Biochemist: A loop tyrosine stands out on our target, a DNA-binding phage zinc finger domain-containing protein from Nocardia cyriacigeorgica, possibly just one domain of it.

The target sequence is: MPDTHRPMRLSARDIDQQRAALKVACPYRPCSAPAGEACTFVAYDGSRVATRLQHPARVNRARQEADNV

The starting 84-residue minibinder is: NDEENIIKFKKRLAKEIHADAKEGGDPETSQQWAIETILQQFELINKKSSSKEVIKRLKDILSSSLDPLYRIIFNFLIILLKLQ

Backbone model:
């Protein structure tokens, strides 16, 4: 039932990393989602849709900013 | 049609992962992102509840595979779409 509506099972650490990623703007230029907004990508039909997981570079940026504040 | 759109999406996804890696994306996070993004595409394409079975098969392959490359996942997704 809910398998089609859920992302891959994520650890608590992964979930925290995703939340932290939302606090920074995405550094991947074609996305460029501002802080507080989900990353996007171009779907198969050409439309731009929100992603369930933030871009990997955004996750890494959030980690680095948390460490280097 | 849908098959052409899937091929175009595969190319865009590959470029996106490579470009994101240049901005600091690490391989493990990229793998998680790619798998979830491909699953999201299948959900957007599939309009019927029968997608449960297809999603389950995809998840089983991904969880048992040591090679969860986006290319393998895309080829599997294309095969599943042809079965519909």
């Amino acid at each position: 039932m809910p398998d089609t509506h859920r992302p891959m099972r994520l650890s608590a650490r992964d979930i925290d990393q995703q939340r932290a990623a939302l606090k920074v703007a995405c550094p991947y230029r074609p996305c460029s989602a501002p802080a507080g907004e989900a990353c996007t990508f171009v779907a198969y039909d050409g439309s731009r849709v929100a992603t369930r997981l933030q871009h990997p570079a955004r996750v890494n940026r959030a980690r680095q900013e948390a460490d280097n504040v | 049609n849908d098959e052409e759109n899937i091929i175009k999406f595969k190319k865009r996804l590959a470029k996106e992962i490579h470009a994101d890696a240049k901005e600091g994306g690490d391989p493990e996070t990229s793998q998680q992102w790619a798998i979830e993004t491909i699953l999201q595409q299948f959900e957007l394409i599939n309009k019927k509840s029968s997608s449960k079975e297809v999603i389950k098969r995809l998840k089983d392959i991904l969880s048992s595979s040591l090679d969860p490359l986006y290319r393998i996942i895309f080829n599997f997704l294309i095969i599943l779409l042809k079965l519909q």

Structural biologist: Near that tyrosine, Tyr44, the target offers Phe41 on a strand and a loop carrying Arg52, Leu53 and His55. All structures and binding changes here are computed, not measured.

Biochemist: The first trial is Glu23→Tyr/Thr29→Leu. Binder Glu23 grazes target Tyr28, while Thr29 rests on target Pro56 and Val59. Does this damage predicted binding?

Structural biologist: It doesn't; binding is stable, and the starting design remains the current lead. Tyr23 lies against target Pro27, Tyr28 and Arg29, and Leu29 keeps threonine's partners. Contacts lost elsewhere on helix 1 may offset the gain.

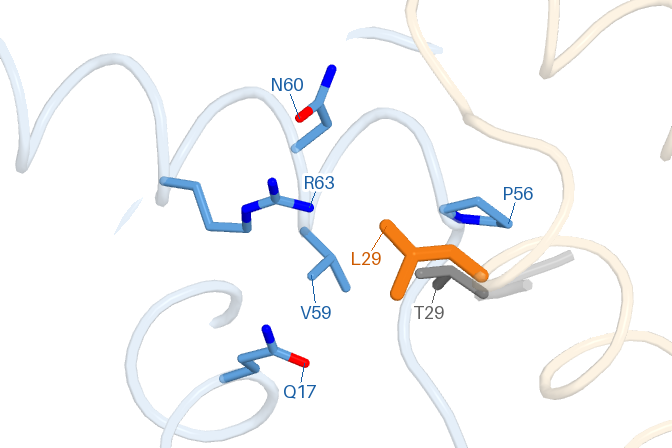
Thr29→Leu, with the old side chain gray, the new one orange, and target residues including Pro56 and Val59 blue. The close-ups each come from a single predicted structure, whose polar contacts are dashed; some don't hold up in repeat predictions, and the text doesn't count them.

Biochemist: What do you expect from Ala19→Ile/Glu36→Pro? Ala19 touches target Tyr28; Glu36 touches target Leu53 and forms a salt bridge with Arg52.

Structural biologist: Binding is likely greatly impaired. No reliable complex emerges. Proline probably disrupts helix 2 besides removing the bridge, though isoleucine may contribute.

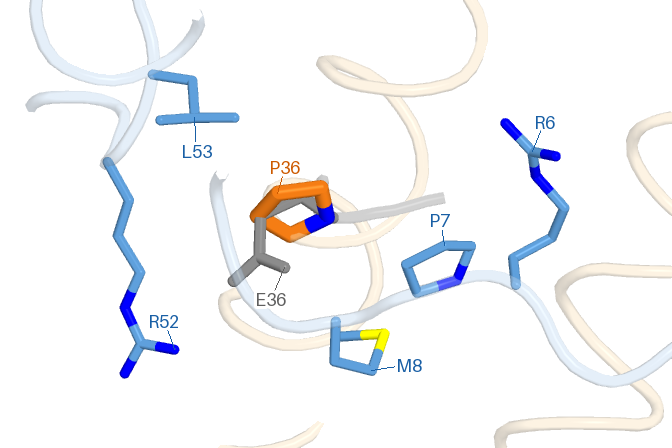
Glu36→Pro near target Met8, Arg52 and Leu53.

Biochemist: Does Gln32→Phe/Ile45→Val hold the target more firmly? Gln32 skims target Asp14 and Leu53, and Ile45 meets target Tyr44.

Structural biologist: No, less firmly, by prediction. Phe32 presses on Asp14 and Leu53, and Val45 still reaches Tyr44. A nonpolar ring may suit the carboxylate poorly, or the smaller valine may cover less tyrosine.

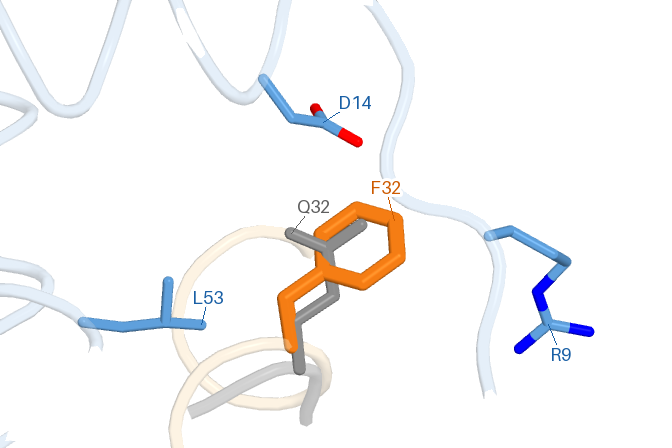
Gln32→Phe beside target Asp14 and Leu53.

Biochemist: So with Ala19→Ser/Glu43→Ala, does binding go down? Ala19 sits against target Tyr28, and Glu43 pairs with target Arg52.

Structural biologist: No, it is predicted to hold steady, and the lead stays. Ser19 retains Tyr28, while Ala43 hardly reaches Arg52. That salt bridge seems dispensable here, perhaps because binder Glu36 supplies another.

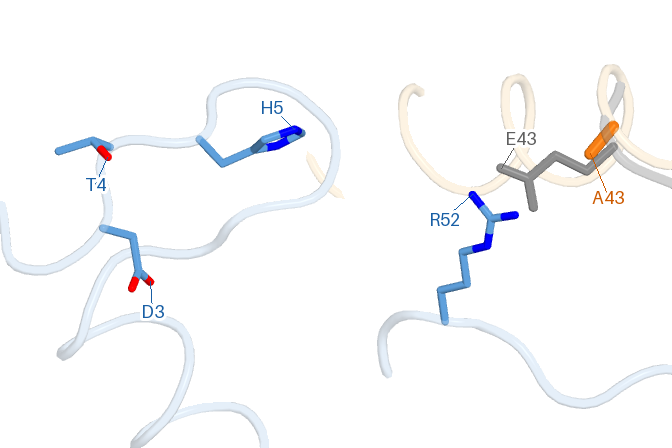
Glu43→Ala near target His5 and Arg52.

Biochemist: Does Glu36→Asp/Ser51→Lys harm binding? Glu36 bridges to target Arg52; Ser51, on helix 3, has no lasting partner.

Structural biologist: It doesn't; modelled binding is about the same, so neither substitution is kept. Asp36 preserves the bridge, adds a backbone hydrogen bond to Arg52 and touches target Met8, while Lys51 stays free. The shorter acid apparently suffices in this setting.

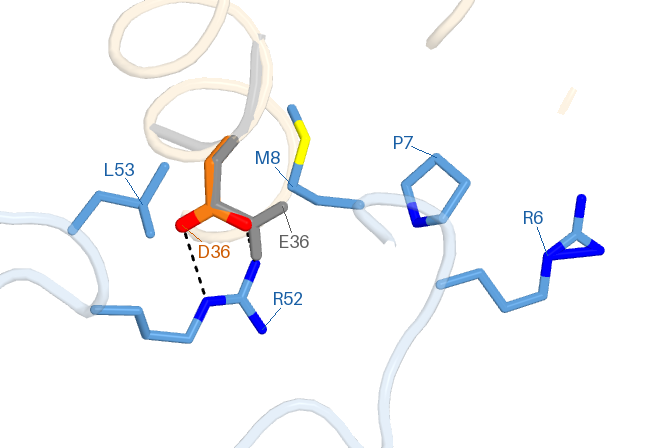
Glu36→Asp with target Met8, Arg52 and Leu53.

Biochemist: What is the expectation for Trp33→Ile/Ile35→Trp? Trp33 hydrogen-bonds to the backbone of target Leu53 and leans on His55 and Pro56. Ile35 contacts target Met8.

Structural biologist: Likely far weaker binding, with no dependable placement. Isoleucine's side chain cannot donate that hydrogen bond, and tryptophan may crowd Met8; either could be responsible.

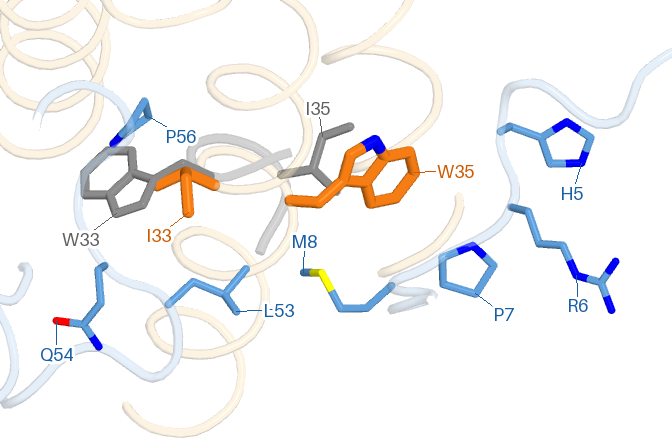
Trp33→Ile/Ile35→Trp among target Met8, Leu53 and Pro56.

Biochemist: I'm curious whether Trp33→His/Leu39→Glu grips more firmly. It replaces that same tryptophan, plus a leucine with no consistent target contact.

Structural biologist: Yes, more firmly in the prediction, and it becomes the current lead. His33 nestles against target His55 and Pro56, Glu39 brushes target His5, Arg6 and Arg52, and helix 1 gains contacts with target Tyr44 and Val42. A compact ring may fit better, or the acid may suit its basic surroundings.

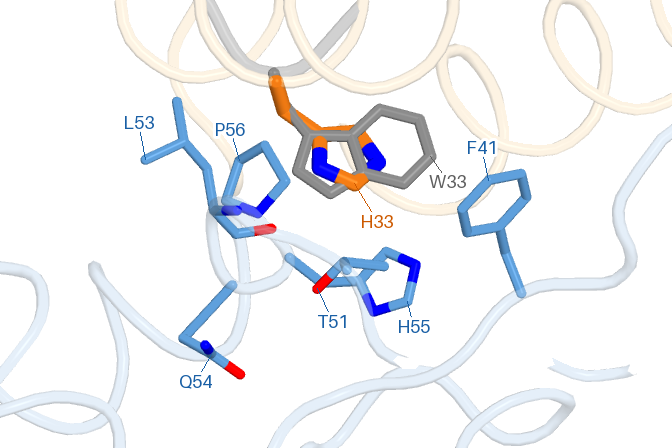
Trp33→His beside target Leu53, His55 and Pro56.

Biochemist: If I add Asp20→Ile/Gln41→His, does binding drop? Asp20 hydrogen-bonds to the target backbone at Ala57. Binder Gln41 does so at Tyr44, and touches target Phe41 and Ala43.

Structural biologist: No, predicted binding rises, and both substitutions carry forward. His41 keeps glutamine's contacts and also lies against Tyr44, while Ile20 leaves the interface. The binder shifts, so its Ser49 and Val54 meet Tyr44 in place of helix 1. That rearrangement may explain the gain.

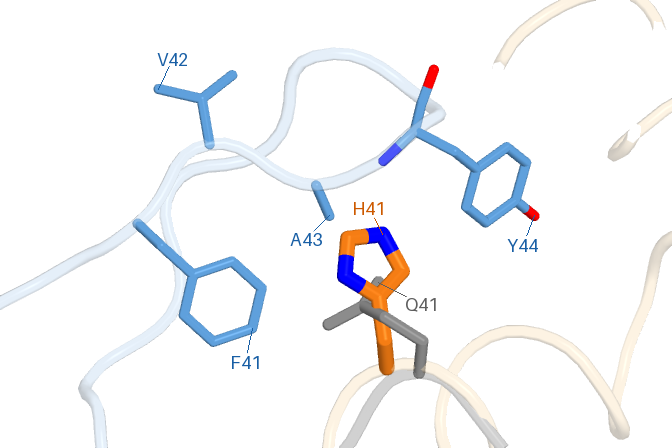
Gln41→His with target Phe41, Ala43 and Tyr44.

Biochemist: Does Thr29→Asn/Thr37→Val damage binding? Thr29 contacts target Pro56 and Val59, and Thr37 contacts target Phe41.

Structural biologist: It doesn't; computed binding improves, giving a new lead. Val37 stays on Phe41, Asn29 only skims its neighbors, and binder Arg57 reaches target Asp45. Exchanging a hydroxyl for a methyl plausibly suits the phenyl ring, though valine's effect isn't isolated.

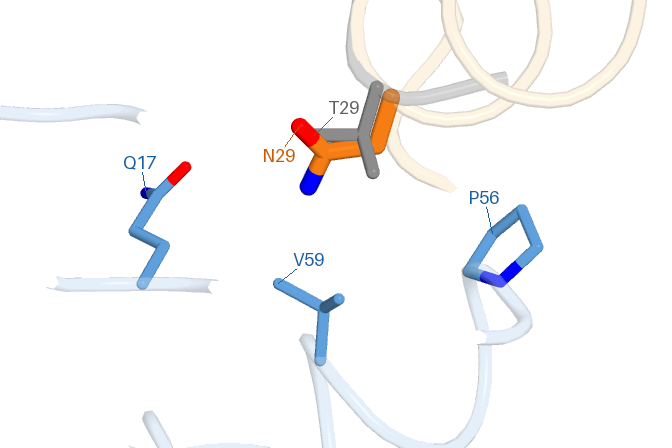
Thr29→Asn near target Gln17, Pro56 and Val59.

Biochemist: How should Glu28→Asp/Glu36→Lys compare with the current lead? Glu28 sits near another acid, target Asp14, and Glu36 still pairs with target Arg52.

Structural biologist: Likely severely impaired, without a credible bound arrangement. Lysine presumably turns attraction to Arg52 into repulsion, while aspartate leaves a negative charge at position 28.

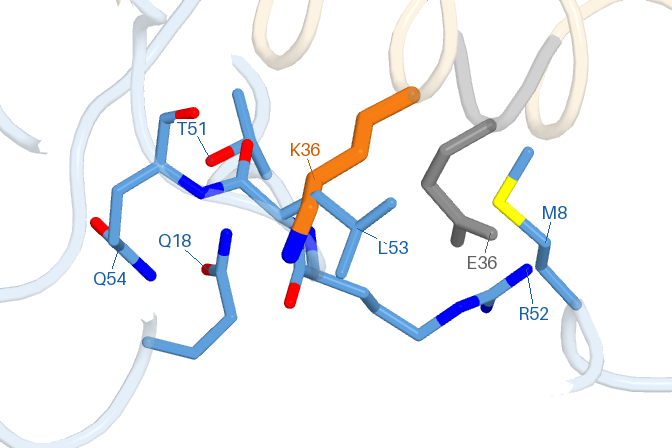
Glu36→Lys laid onto the earlier design's pose, near target Arg52 and Leu53.

Biochemist: Would Ile35→Met/Glu36→Asp bind more firmly? Ile35 now only grazes target Met8, and Glu36 contacts target Arg52 and Leu53.

Structural biologist: No, less firmly, as modelled. Asp36 keeps the salt bridge, but Met35 finds no stable partner, and binder Arg57 loses target Asp45. Since aspartate is tolerated earlier, I suspect methionine, although the surrounding design differs.

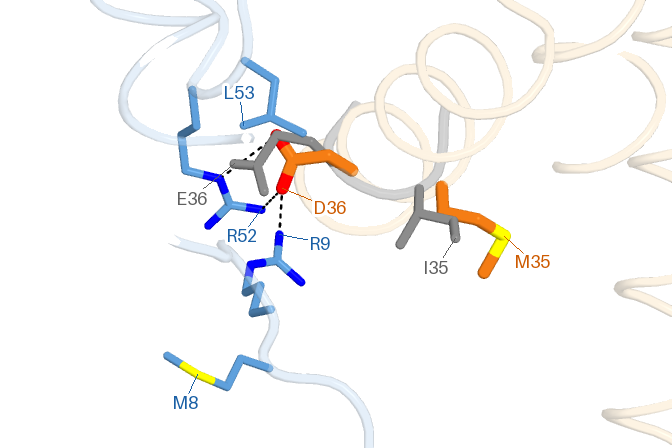
Ile35→Met/Glu36→Asp with target Met8, Arg52 and Leu53.

Biochemist: With His33→Trp/Arg57→Tyr, does binding fall? His33 now hydrogen-bonds to target Leu53's backbone among Thr51, His55 and Pro56. Binder Arg57 lies along target Tyr44 and Asp45.

Structural biologist: Yes, it is predicted to drop sharply. Trp33 makes contact without that hydrogen bond, Tyr57 disengages, and the binder shifts, losing the bond from its His41 to Tyr44. Tryptophan may no longer fit this arrangement, but losing arginine could matter as much.

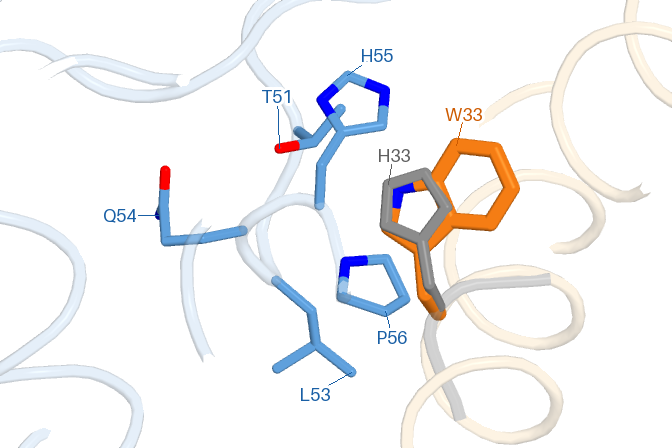
His33→Trp among target Thr51, Leu53, His55 and Pro56.

Biochemist: Does Phe9→Leu/Val37→Leu hurt? Binder Phe9 has no persistent target contact by now, while Val37 rests on target Phe41.

Structural biologist: It does; predicted binding suffers badly, and the binder's position becomes uncertain. Threonine and valine both fit at 37, so the longer leucine may collide with Phe41. The Phe9 substitution could also disturb the binder's own fold.

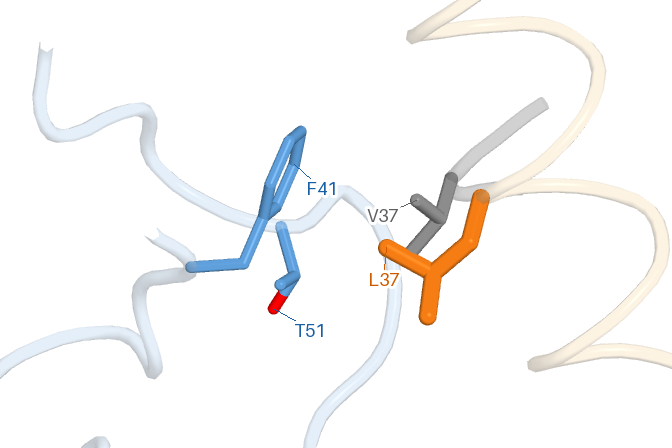
Val37→Leu beside target Phe41 and Thr51.

Biochemist: What is expected of Glu28→Arg/Glu36→Ser? Glu28 faces target Asp14, and Glu36 has its bridge to target Arg52.

Structural biologist: Likely improved binding, and this becomes the current lead. Arg28 forms a salt bridge with Asp14, plausibly replacing repulsion with attraction. Ser36 gives up Arg52 but keeps target Leu53, and binder His33 gains a hydrogen bond to target Gln54's backbone. An acid at 36 is evidently optional here.

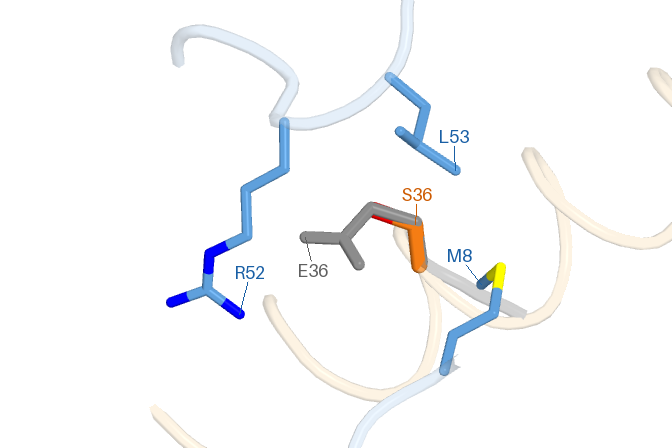
Glu36→Ser near target Met8, Arg52 and Leu53.

Biochemist: Is the target held more firmly with Ile35→Ser/Lys48→Arg? Ile35 sits on target Met8; Lys48 just brushes target Tyr44 and Asp45.

Structural biologist: No, less firmly, the prediction says. Ser35 scarcely reaches Met8, and Arg48 has no regular partner. Losing nonpolar contact with methionine is a likely cost.

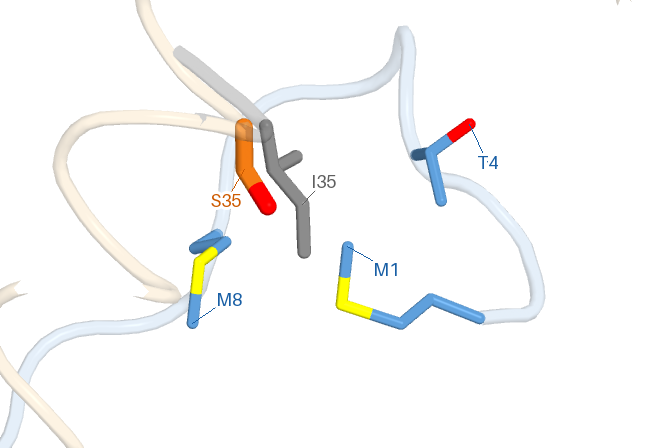
Ile35→Ser with target Met1, Thr4 and Met8.

Biochemist: So if I introduce Glu16→Tyr/Gln32→Met, does binding go down? Glu16 is now off the interface, while Gln32 touches target Met8 and hydrogen-bonds to Asp14.

Structural biologist: Yes, computed binding drops. Tyr16 stays unengaged. Met32 touches target Met8, Leu10 and Asp14 but loses the hydrogen bond, suggesting that extra packing cannot replace a polar partner for the acid.

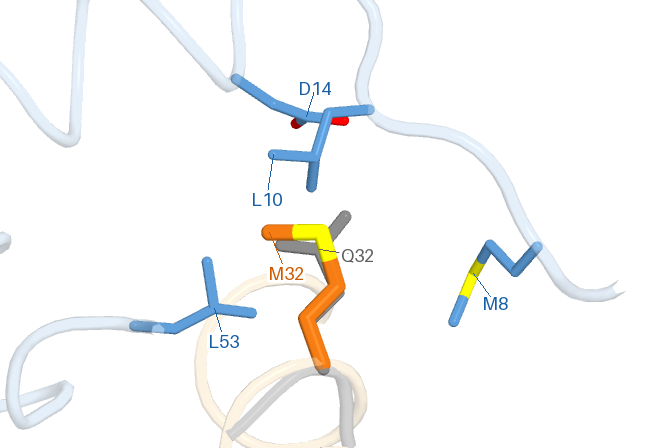
Gln32→Met beside target Met8, Leu10 and Asp14.

Biochemist: Does combining Glu16→Tyr/Ile35→Ser damage binding? Again, Glu16 lacks a target partner and Ile35 covers target Met8.

Structural biologist: It does; expected binding suffers greatly, with no trustworthy complex. Both substitutions appear in earlier weaker variants, so their costs may combine. The contacts don't explain any harm from Tyr16.

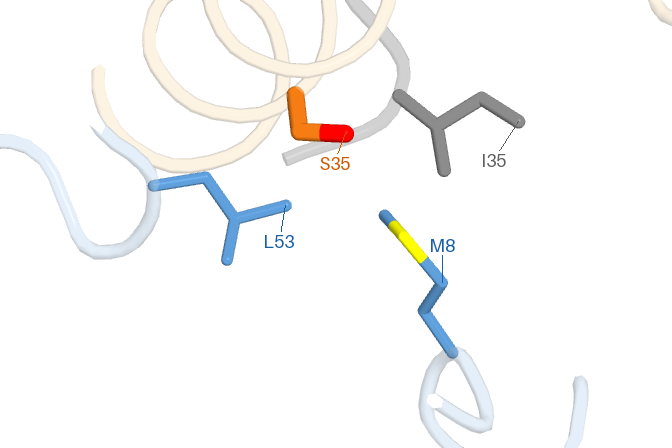
Ile35→Ser laid onto the earlier design's pose, near target Met8 and Leu53.

Biochemist: Which design is best overall?

Structural biologist: The one carrying Asp20→Ile/Glu28→Arg/Thr29→Asn/Trp33→His/Glu36→Ser/Thr37→Val/Leu39→Glu/Gln41→His. It is predicted to bind far better than the start, with a confidently modelled interface.

Its sequence is: NDEENIIKFKKRLAKEIHAIAKEGGDPRNSQQHAISVIEQHFELINKKSSSKEVIKRLKDILSSSLDPLYRIIFNFLIILLKLQ

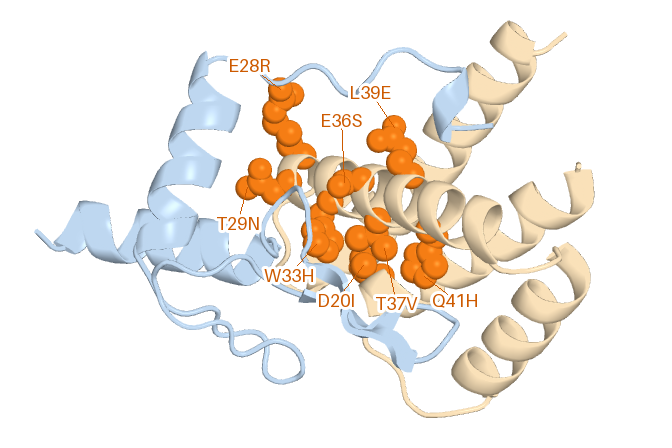
The whole final complex, target pale blue and binder pale orange, with side chains that differ from the start as orange spheres.

Biochemist: What does this target want from a binder?

Structural biologist: The predictions favor an interface carried by helix 2, though paired substitutions make individual credit an inference. Target Asp14 is best met by a positive charge at binder position 28 and a hydrogen-bonding side chain at 32. Histidines at 33 and 41 combine ring packing with bonds to the target backbone, which the unchanged Gln40 also engages. Branched nonpolar residues suit 35 and 37: isoleucine against target Met8, and compact valine against target Phe41. Serine serves at 36, with binder Glu43 still pairing with target Arg52. Around target Tyr44, the favored design gathers Leu44, Ile45, Ser49 and helix 3, including Arg57.

The predictions disfavor proline or lysine at 36, nonpolar replacements at 32, a longer side chain at 37, and giving up either His33 or Ile35.